The target was a DUF3833 family protein from Sphingomonas gellani, or possibly one domain of it: MCLSPHHPGRRHRPTRRHRCFDPIQFFSGTTEGQARLKIMFRRGRAVQVRGVGRQDAEGTLILDQRVAQQGRPATMRQWRIRQVAPGRYAGRLSDAAGPVVGEAEGDRLHLAYAAKGGVRIDQWLVLSPDGRSARNHLAARKLGLVVARLDEVIRKVD

The starting design was a 64-residue minibinder: NKEEIAKILKEFMKEYGEYLINYAVLGYDEEEAKKKKKYYDDLEKAIIILAKILFKLIKNDINQ

The predicted pose of the binder on its target:
């Protein structure tokens, strides 16, 4: 369970020793991801992701990502993610077909959304003990079948 | 026979999966995707038909 400042007289600095995954904090600034994408029946291929995130005045994360897939032109996409309750997030991804829902518990974050073409996406992220990296496992499903997976390591570079 | 059908199905799924993931998940040229939409809609239909035929053939072998 992630710690909350529920107690009066708490210490002056929050601690990250419990490895609570706050995606707004993690993705703020510059991140770089190295991933392997496996589409059904195809060899795996490298994908690089560079993200630049900032928070607006209301605390919404605005994350711009450049996605470079081996053998294809790079693409750009934007996430907008807001905390709506403790451990719960809502938002948008620019090329998704529906809203993004997020749930964080401890060092883990689950993101889910509908993509185009009748595809559903689940992402399971696990924060490293030092809070400077995360592993991301993505599954893409159509009609209940997993049609692709992506495994990624994301590092904060600032 | 069912081996040949399975091979064709695998090739169709391989091609369709590439399109689907690039168009639906990774975001690519939307104009290019619109031009190819009918082809891939038809490919999806063909995949569904081939899968049904293969399932029926496998079921018949189990029952025999």
């Amino acid at each position: 369970m992630c710690l909350s400042p529920h107690h009066p007289g708490r210490r002056h600095r929050p601690t990250r020793r419990h490895r609570c995954f706050d995606p707004i904090q993690f993705f703020s600034g510059t991140t770089e991801g190295q991933a392997r994408l496996k589409i059904m029946f195809r060899r795996g291929r490298a994908v690089q992701v560079r993200g630049v995130g900032r928070q607006d005045a209301e605390g919404t994360l605005i994350l711009d990502q450049r996605v470079a897939q081996q053998g294809r032109p790079a693409t750009m996409r934007q996430w907008r993610i807001r905390q709506v309750a403790p451990g719960r997030y809502a938002g948008r991804l620019s090329d998704a077909a529906g809203p993004v829902v997020g749930e964080a518990e401890g060092d883990r974050l689950h993101l889910a959304y509908a993509a185009k073409g009748g595809v559903r996406i689940d992402q399971w992220l696990v924060l490293s003990p030092d809070g400077r990296s995360a592993r991301n496992h993505l599954a893409a499903r159509k009609l209940g079948l997993v049609v692709a997976r992506l495994d990624e390591v994301i590092r904060k570079v600032d | 026979n069912k081996e040949e059908i399975a091979k064709i199905l695998k090739e169709f799924m391989k091609e369709y999966g590439e399109y689907l993931i690039n168009y639906a998940v990774l975001g690519y040229d939307e104009e290019e995707a619109k031009k190819k939409k009918k082809y891939y809609d038809d490919l999806e239909k063909a995949i569904i038909i081939l899968a049904k035929i293969l399932f029926k053939l496998i079921k018949n072998d189990i029952n025999q």

The site on the target combined nonpolar strand residues (Leu37, Ile39, Val119, Ile121, Ala148), a loop bearing Met40 and Phe41, and several basic side chains (Arg42, Arg45, Arg72, Lys116, Lys142). The binder met it with its first helix, the following loop and part of its second helix. No binding measurements enter this account; every structure and outcome was computed. Each trial was compared with the parent sequence, meaning the best design up to that point.

Trial 1 made the swaps V25I + E30D + E44M. Binder Val25, in the first helix, had touched target Ile121 and hydrogen-bonded through its backbone to Arg77, while Glu30 and Glu44, in the second, had formed salt bridges with target Lys116 and Lys142, respectively. The predicted verdict was strongly destabilizing for binding. Ile25 shifted to target Ala140 without the hydrogen bond, the shorter Asp30 made no lasting contact, and Met44 lay against Lys142 with no charge to offer. These polar losses probably added up.

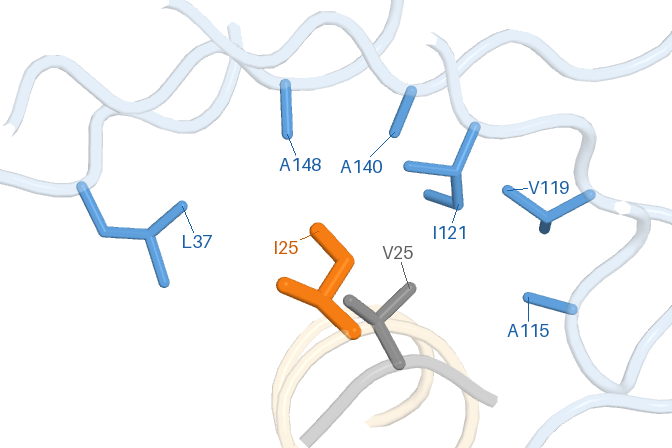
V25I is shown near target Val119, Ile121 and Ala140, with the old side chain gray, the new one orange and target residues blue. Here and below, any dashes link polar atoms that lie close in one sampled model; the text follows the consensus of the predictions, so the two can differ.

Trial 2 made N22Q + Y23Q in the first helix. Binder Asn22 had hydrogen-bonded to target Gln69 and Arg72, and Tyr23 had rested against Lys116. Introducing the pair raised the predicted affinity, and the variant became the parent sequence. Gln22 kept the bond to Gln69 and still lay along Arg72, while Gln23 left the interface. Binder Ile21 gained target Val147, and Leu26 gained Leu37 and Val47. This nonpolar packing may have outweighed the loss of the salt bridge from binder Glu30.

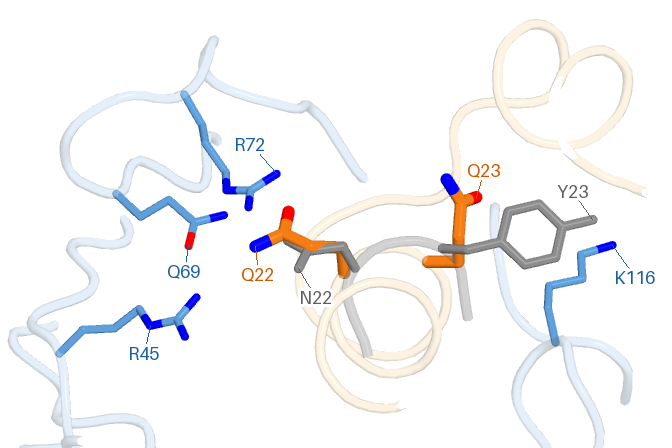
N22Q + Y23Q is shown with target Arg45, Gln69, Arg72 and Lys116.

Trial 3 made M13F + E44Y. Binder Met13 had leaned on target Phe41, and Glu44 had paired with Lys142. Against the parent sequence, the variant was predicted to bind much more weakly. Neither new ring held a steady contact, and binder Lys10 also lost Phe41. Rigid aromatics apparently replaced neither the flexible methionine nor the charge pair.

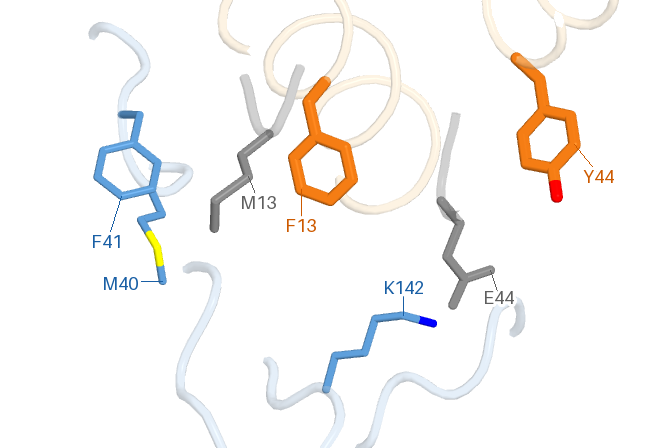
M13F + E44Y is shown with target Met40, Phe41 and Lys142.

Trial 4 made M13I + Q23Y + A24E. Binder Met13 had touched target Phe41, Ala24 had touched Val119, and Gln23 had no steady partner. All told, the variant was predicted to bind about as well as the parent sequence, which was retained. Ile13 reached target Met40 and Phe41, Tyr23 grazed Arg72, and Glu24 lay against Gly117. Binder Val25 gained nonpolar contacts but lost its backbone bond to target Arg77, so gains and losses may have cancelled.

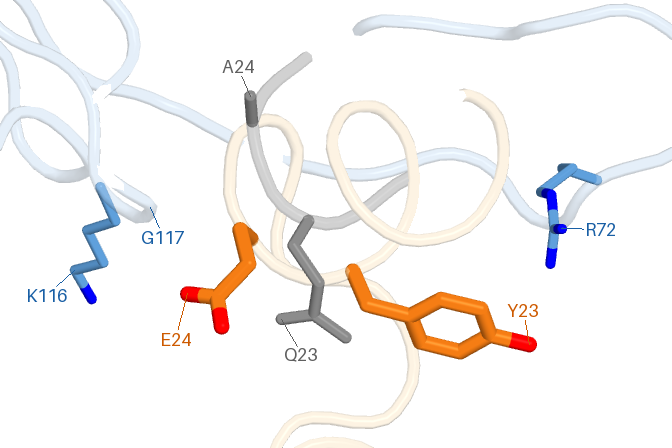
A24E + Q23Y is shown with target Arg72, Lys116 and Gly117, the old binder laid onto the new pose.

Trial 5 made Q22N + A24I. Binder Gln22 had contacted target Gln69 and Arg72, and Ala24 had sat against Val119. The modelled complex was likely looser than with the parent sequence. Asn22 kept the same partners, but Ile24 turned to target Lys116. The bond from binder Val25 to target Arg77 disappeared again, and binder Ile21 and Leu26 both lost target Leu37, suggesting that added bulk at position 24 shifted the end of the helix.

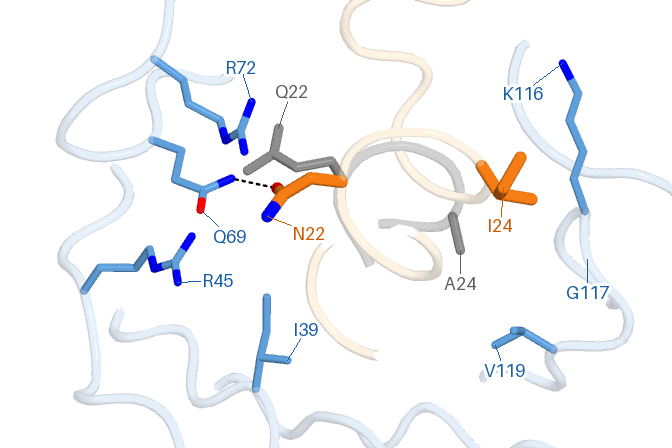
Q22N + A24I is shown with target Gln69, Arg72, Lys116 and Val119.

Trial 6 made L26V + Y28F in the binder's loop. Leu26 had packed against target Leu37 and Val47, with a backbone bond to Thr75; Tyr28 had contacted Asp95 and Lys116, with a backbone bond to Asp95. The computed effect on binding was strongly destabilizing. Val26 held Thr75 but seemed too short to reach the nonpolar pair. Phe28, which lacks only the hydroxyl, lost steady contact altogether.

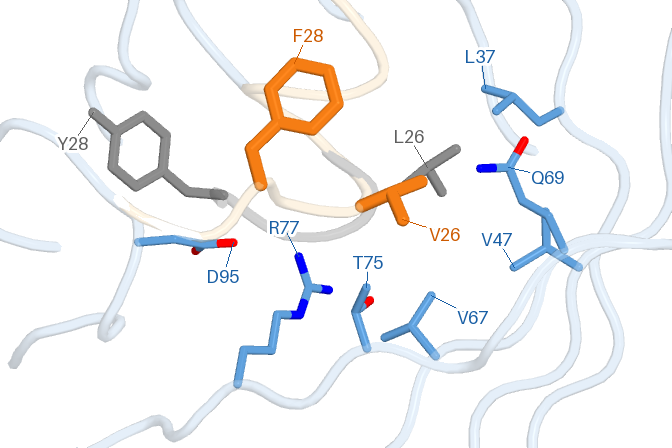
L26V + Y28F is shown with target Leu37, Val47, Thr75 and Asp95.

Trial 7 made K10Y + E18W in the first helix. Binder Lys10 had touched target Phe41, and Glu18 had formed salt bridges with Arg42, Arg45 and Arg72. Introducing these swaps sharply lowered the predicted affinity. The variant could not be placed on the target with confidence, so its contacts were unknown. Putting a bulky, uncharged ring where a carboxylate had met the arginine cluster was a plausible cause.

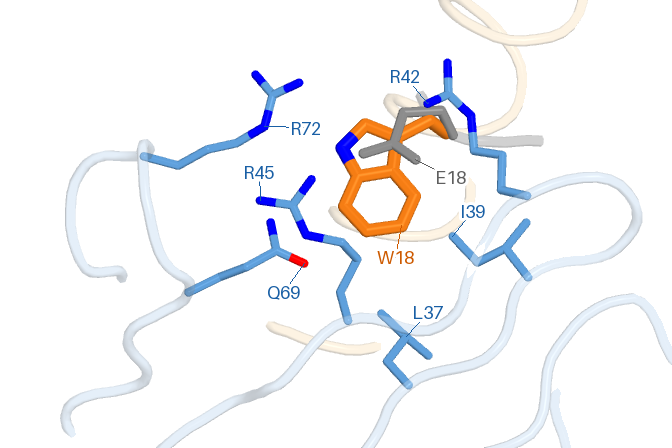
E18W is shown with target Arg42, Arg45 and Arg72.

Trial 8 made G17F + E32K + I62K. Binder Gly17, in the first helix, had only brushed target Ile39, and the other two residues, in the second helix, had no steady target contact. The variant was predicted to bind more tightly and became the parent sequence. Phe17 packed against target Met40 and Val147, while both lysines stayed clear of the interface. The ring probably covered nonpolar surface that glycine had left open, although its effect was not isolated.

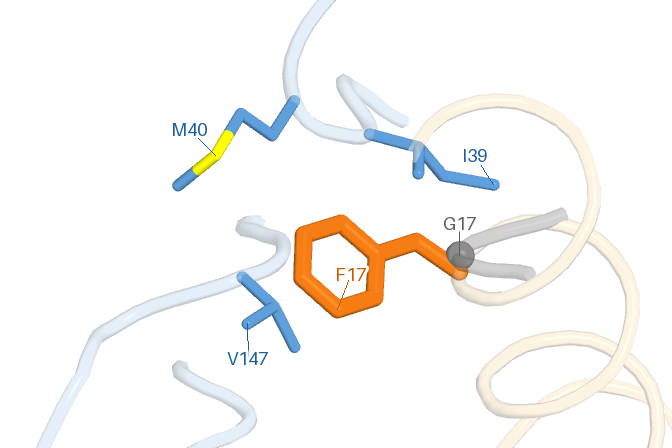
G17F is shown with target Ile39, Met40 and Val147.

Trial 9 made Y16W + V25E + L26Y. Binder Tyr16 had grazed target Lys142, Val25 had touched Leu138, and Leu26 had touched Leu37, Val47 and Gln69; the backbones of the latter two had bonded to Arg77 and Thr75, respectively. Taken together, the swaps were predicted to weaken binding greatly. No reliable binding mode emerged. A charge at position 25 and a larger, more polar ring at 26 may both have suited this nonpolar patch poorly.

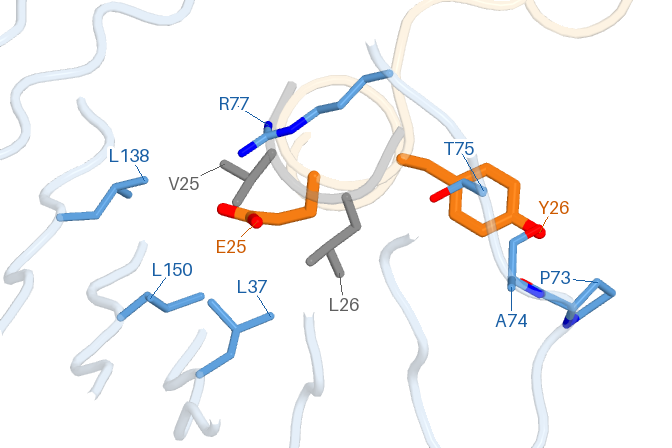
L26Y + V25E is shown with target Leu37, Thr75, Arg77 and Leu138, the variant laid onto the earlier design's pose.

Trial 10 made F17W + I21W. Binder Phe17 had touched target Met40 and Val147, and Ile21 had nestled among Leu37, Ile39, Val147 and Ala148. The predicted complex was likely far looser than with the parent sequence. Yet Trp17 added target Phe41, and Trp21 spread to Leu138, Ala140 and Leu150 and hydrogen-bonded to Gln69. Binder Leu26 lost target Leu37 and Val47, and Tyr28 lost its packing against Asp95, so the large rings may have displaced the loop.

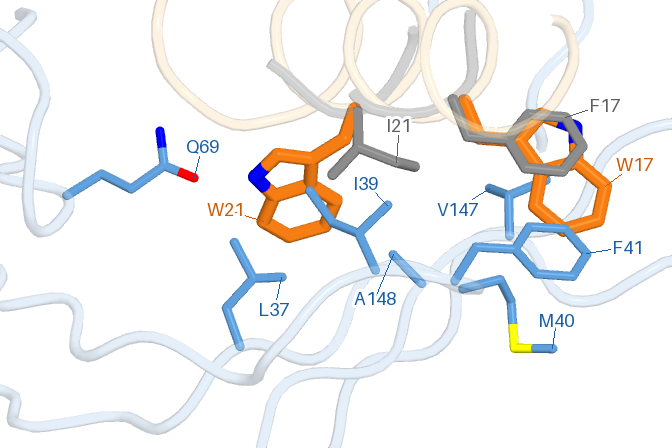
I21W + F17W is shown with target Leu37, Ile39, Met40, Phe41 and Val147.

Trial 11 made L20V + L26W. Binder Leu20, in the first helix, had spanned target Gly117, Val119 and Lys142, and Leu26 had contacted Leu37, Val47, Gln69 and Thr75. Binding was predicted to be greatly destabilized. Val20 kept only Lys142. Trp26 added target Val67 and Leu150, but binder Ile21 lost target Leu37. The smaller residue likely left a gap, and the larger may have crowded its neighbors.

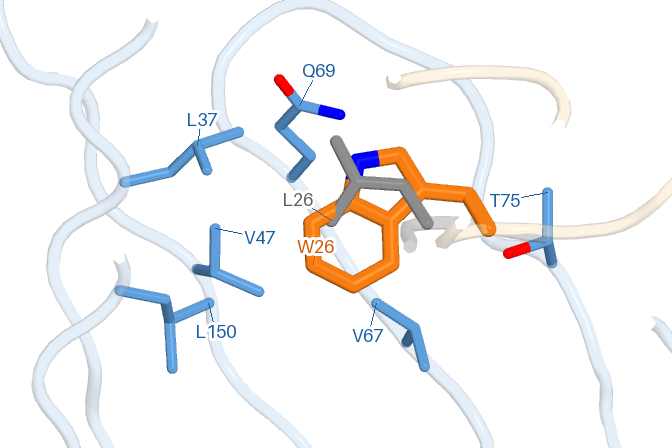
L26W is shown with target Leu37, Val47, Val67, Gln69 and Leu150.

Trial 12 made F17V + Q22N. Binder Phe17 had covered target Met40 and Val147, and Gln22 had by now hydrogen-bonded to both Gln69 and Arg72. Introducing the two swaps lowered the computed affinity. Val17 kept only Val147, and Asn22 only Gln69, consistent with each shorter side chain losing reach.

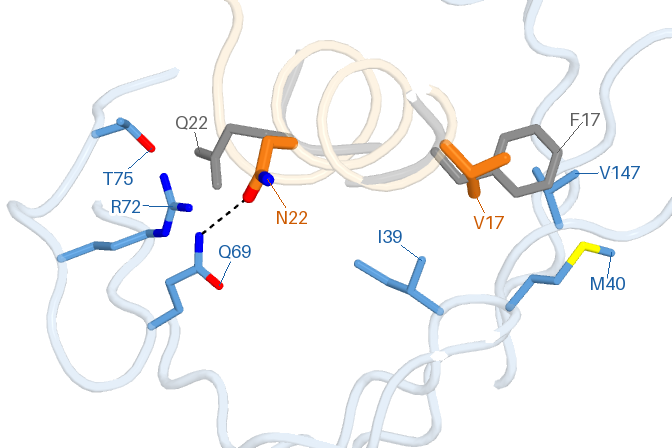
F17V + Q22N is shown with target Met40, Gln69, Arg72 and Val147.

Trial 13 made I21L + A24R. Binder Ile21 had contacted target Leu37, Ile39, Val147 and Ala148, and Ala24 had contacted Val119. Compared with the parent sequence, the variant was expected to bind far more weakly. The differently branched Leu21 kept only Ile39 and Ala148. Arg24 lay against target Gly117 and the like-charged Lys116, while binder Val25 lost its backbone bond and Leu26 its nonpolar partners. Either swap could have unseated this end of the helix.

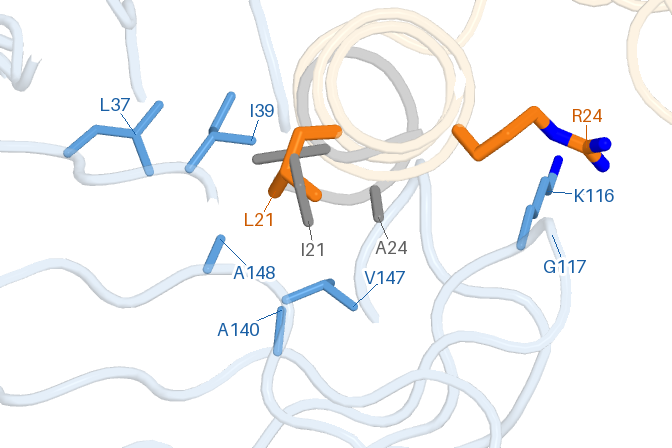
I21L + A24R is shown with target Leu37, Ile39, Lys116, Gly117 and Val147.

Trial 14 made F17H + E44Y. Binder Phe17 had packed against target Met40 and Val147, and Glu44 had paired with Lys142. Overall, the variant was predicted to bind much less strongly. The more polar His17 traded Met40 for Phe41, and Tyr44 only skimmed target Lys142 and Leu143. As with the earlier swaps at position 44, the missing salt bridge was a likely contributor.

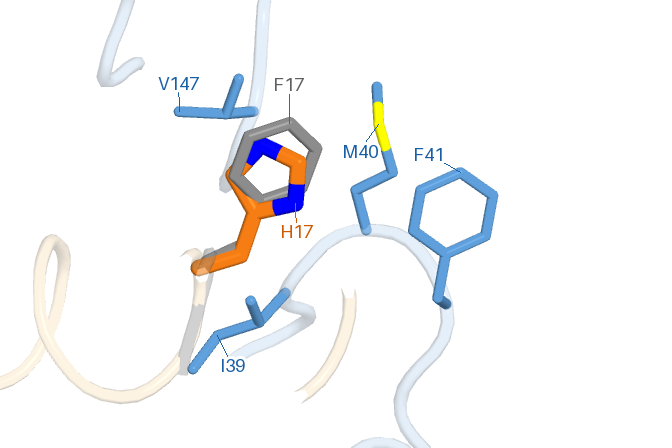
F17H is shown with target Ile39, Met40, Phe41 and Val147.

Trial 15 made K36N + F55R in the binder's second helix, where neither residue had steady target contact. The modelled complex was likely tighter, and the variant became the parent sequence. The new side chains also stayed off the target. Binder Phe17 and Glu44 gained target Leu143, and Tyr16 settled against Lys142, but the contacts did not explain how the swaps brought this about.

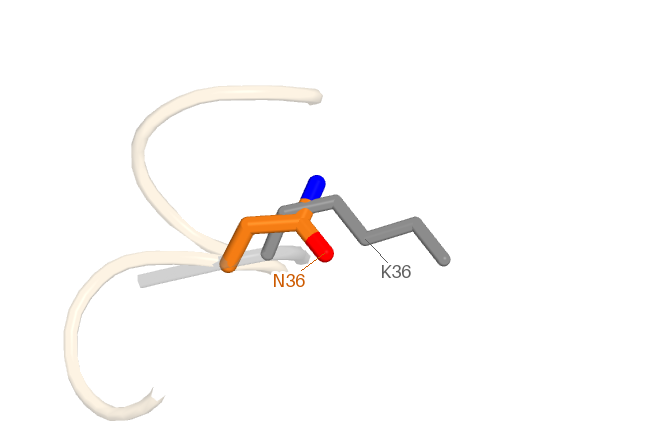
K36N is shown with no target residue close enough to be drawn.

Trial 16 made E18I + L20F. Binder Glu18 had engaged target Arg42, Arg45 and Arg72, and Leu20 had touched Val119 and Lys142. The prediction was that the pair destabilized binding. Ile18 packed against target Ile39 and Arg42, and Phe20 exchanged Val119 for Gly117. The new packing probably did not repay the lost salt bridges.

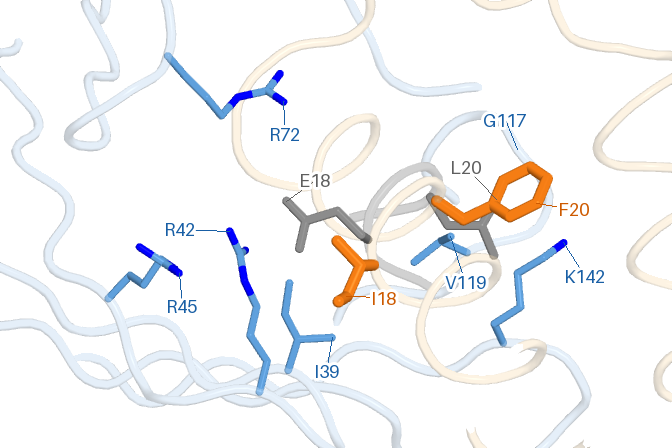
E18I + L20F is shown with target Ile39, Arg42, Arg45, Arg72, Val119 and Lys142.

Trial 17 made E15D + L20G in the first helix. Binder Glu15 had only just reached target Arg42, and Leu20 had lain against Val119 and Lys142. Introducing them greatly lowered the predicted affinity. Asp15 gained a salt bridge with Arg42, but Gly20 made no steady contact, and binder Glu44 lost its pairing with target Lys142. Glycine likely removed useful packing and may also have weakened the helix.

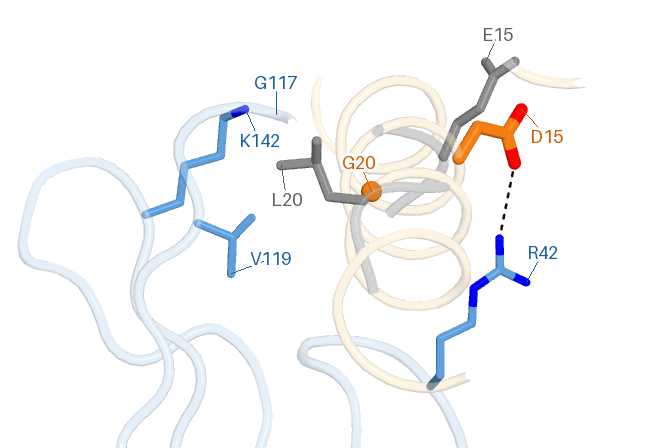
L20G + E15D is shown with target Arg42, Gly117, Val119 and Lys142.

The best design overall came from trial 15. It carried G17F + N22Q + Y23Q + E32K + K36N + F55R + I62K, had a confidently modelled interface, and was predicted to bind far better than the starting design. Its sequence was: NKEEIAKILKEFMKEYFEYLIQQAVLGYDEEKAKKNKKYYDDLEKAIIILAKILRKLIKNDKNQ

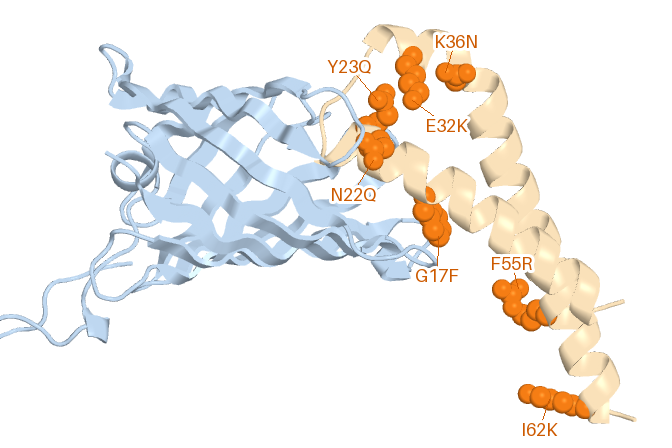
The whole final complex is shown with the target pale blue, the binder pale orange and side chains that differ from the start as orange spheres.

Because swaps were always combined, preferences at single positions remained inferences. The predictions favored a closely fitted nonpolar face on the binder: Phe17 over target Met40, Leu143, Leu145 and Val147; Leu20 against Val119; Ile21 among Leu37, Ile39, Val147 and Ala148; and Leu26 against Leu37 and Val47. A small Ala24 went with an intact bond from binder Val25 to target Arg77, which joined the backbone bonds from Leu26 to target Thr75 and from Tyr28 to target Asp95 in holding the helix end and loop. Around this face, the predictions favored acidic Glu18 at the target's arginine cluster, acidic Glu44 at target Lys142, and the long amide of Gln22 at target Gln69 and Arg72. Binder Met13 covered target Phe41, and isoleucine appeared tolerable there. The changes to avoid, on these predictions, were removing either acid, shortening the side chains at positions 17, 20 or 26, and placing oversized rings at 17, 21 or 26, even when they touched more of the target.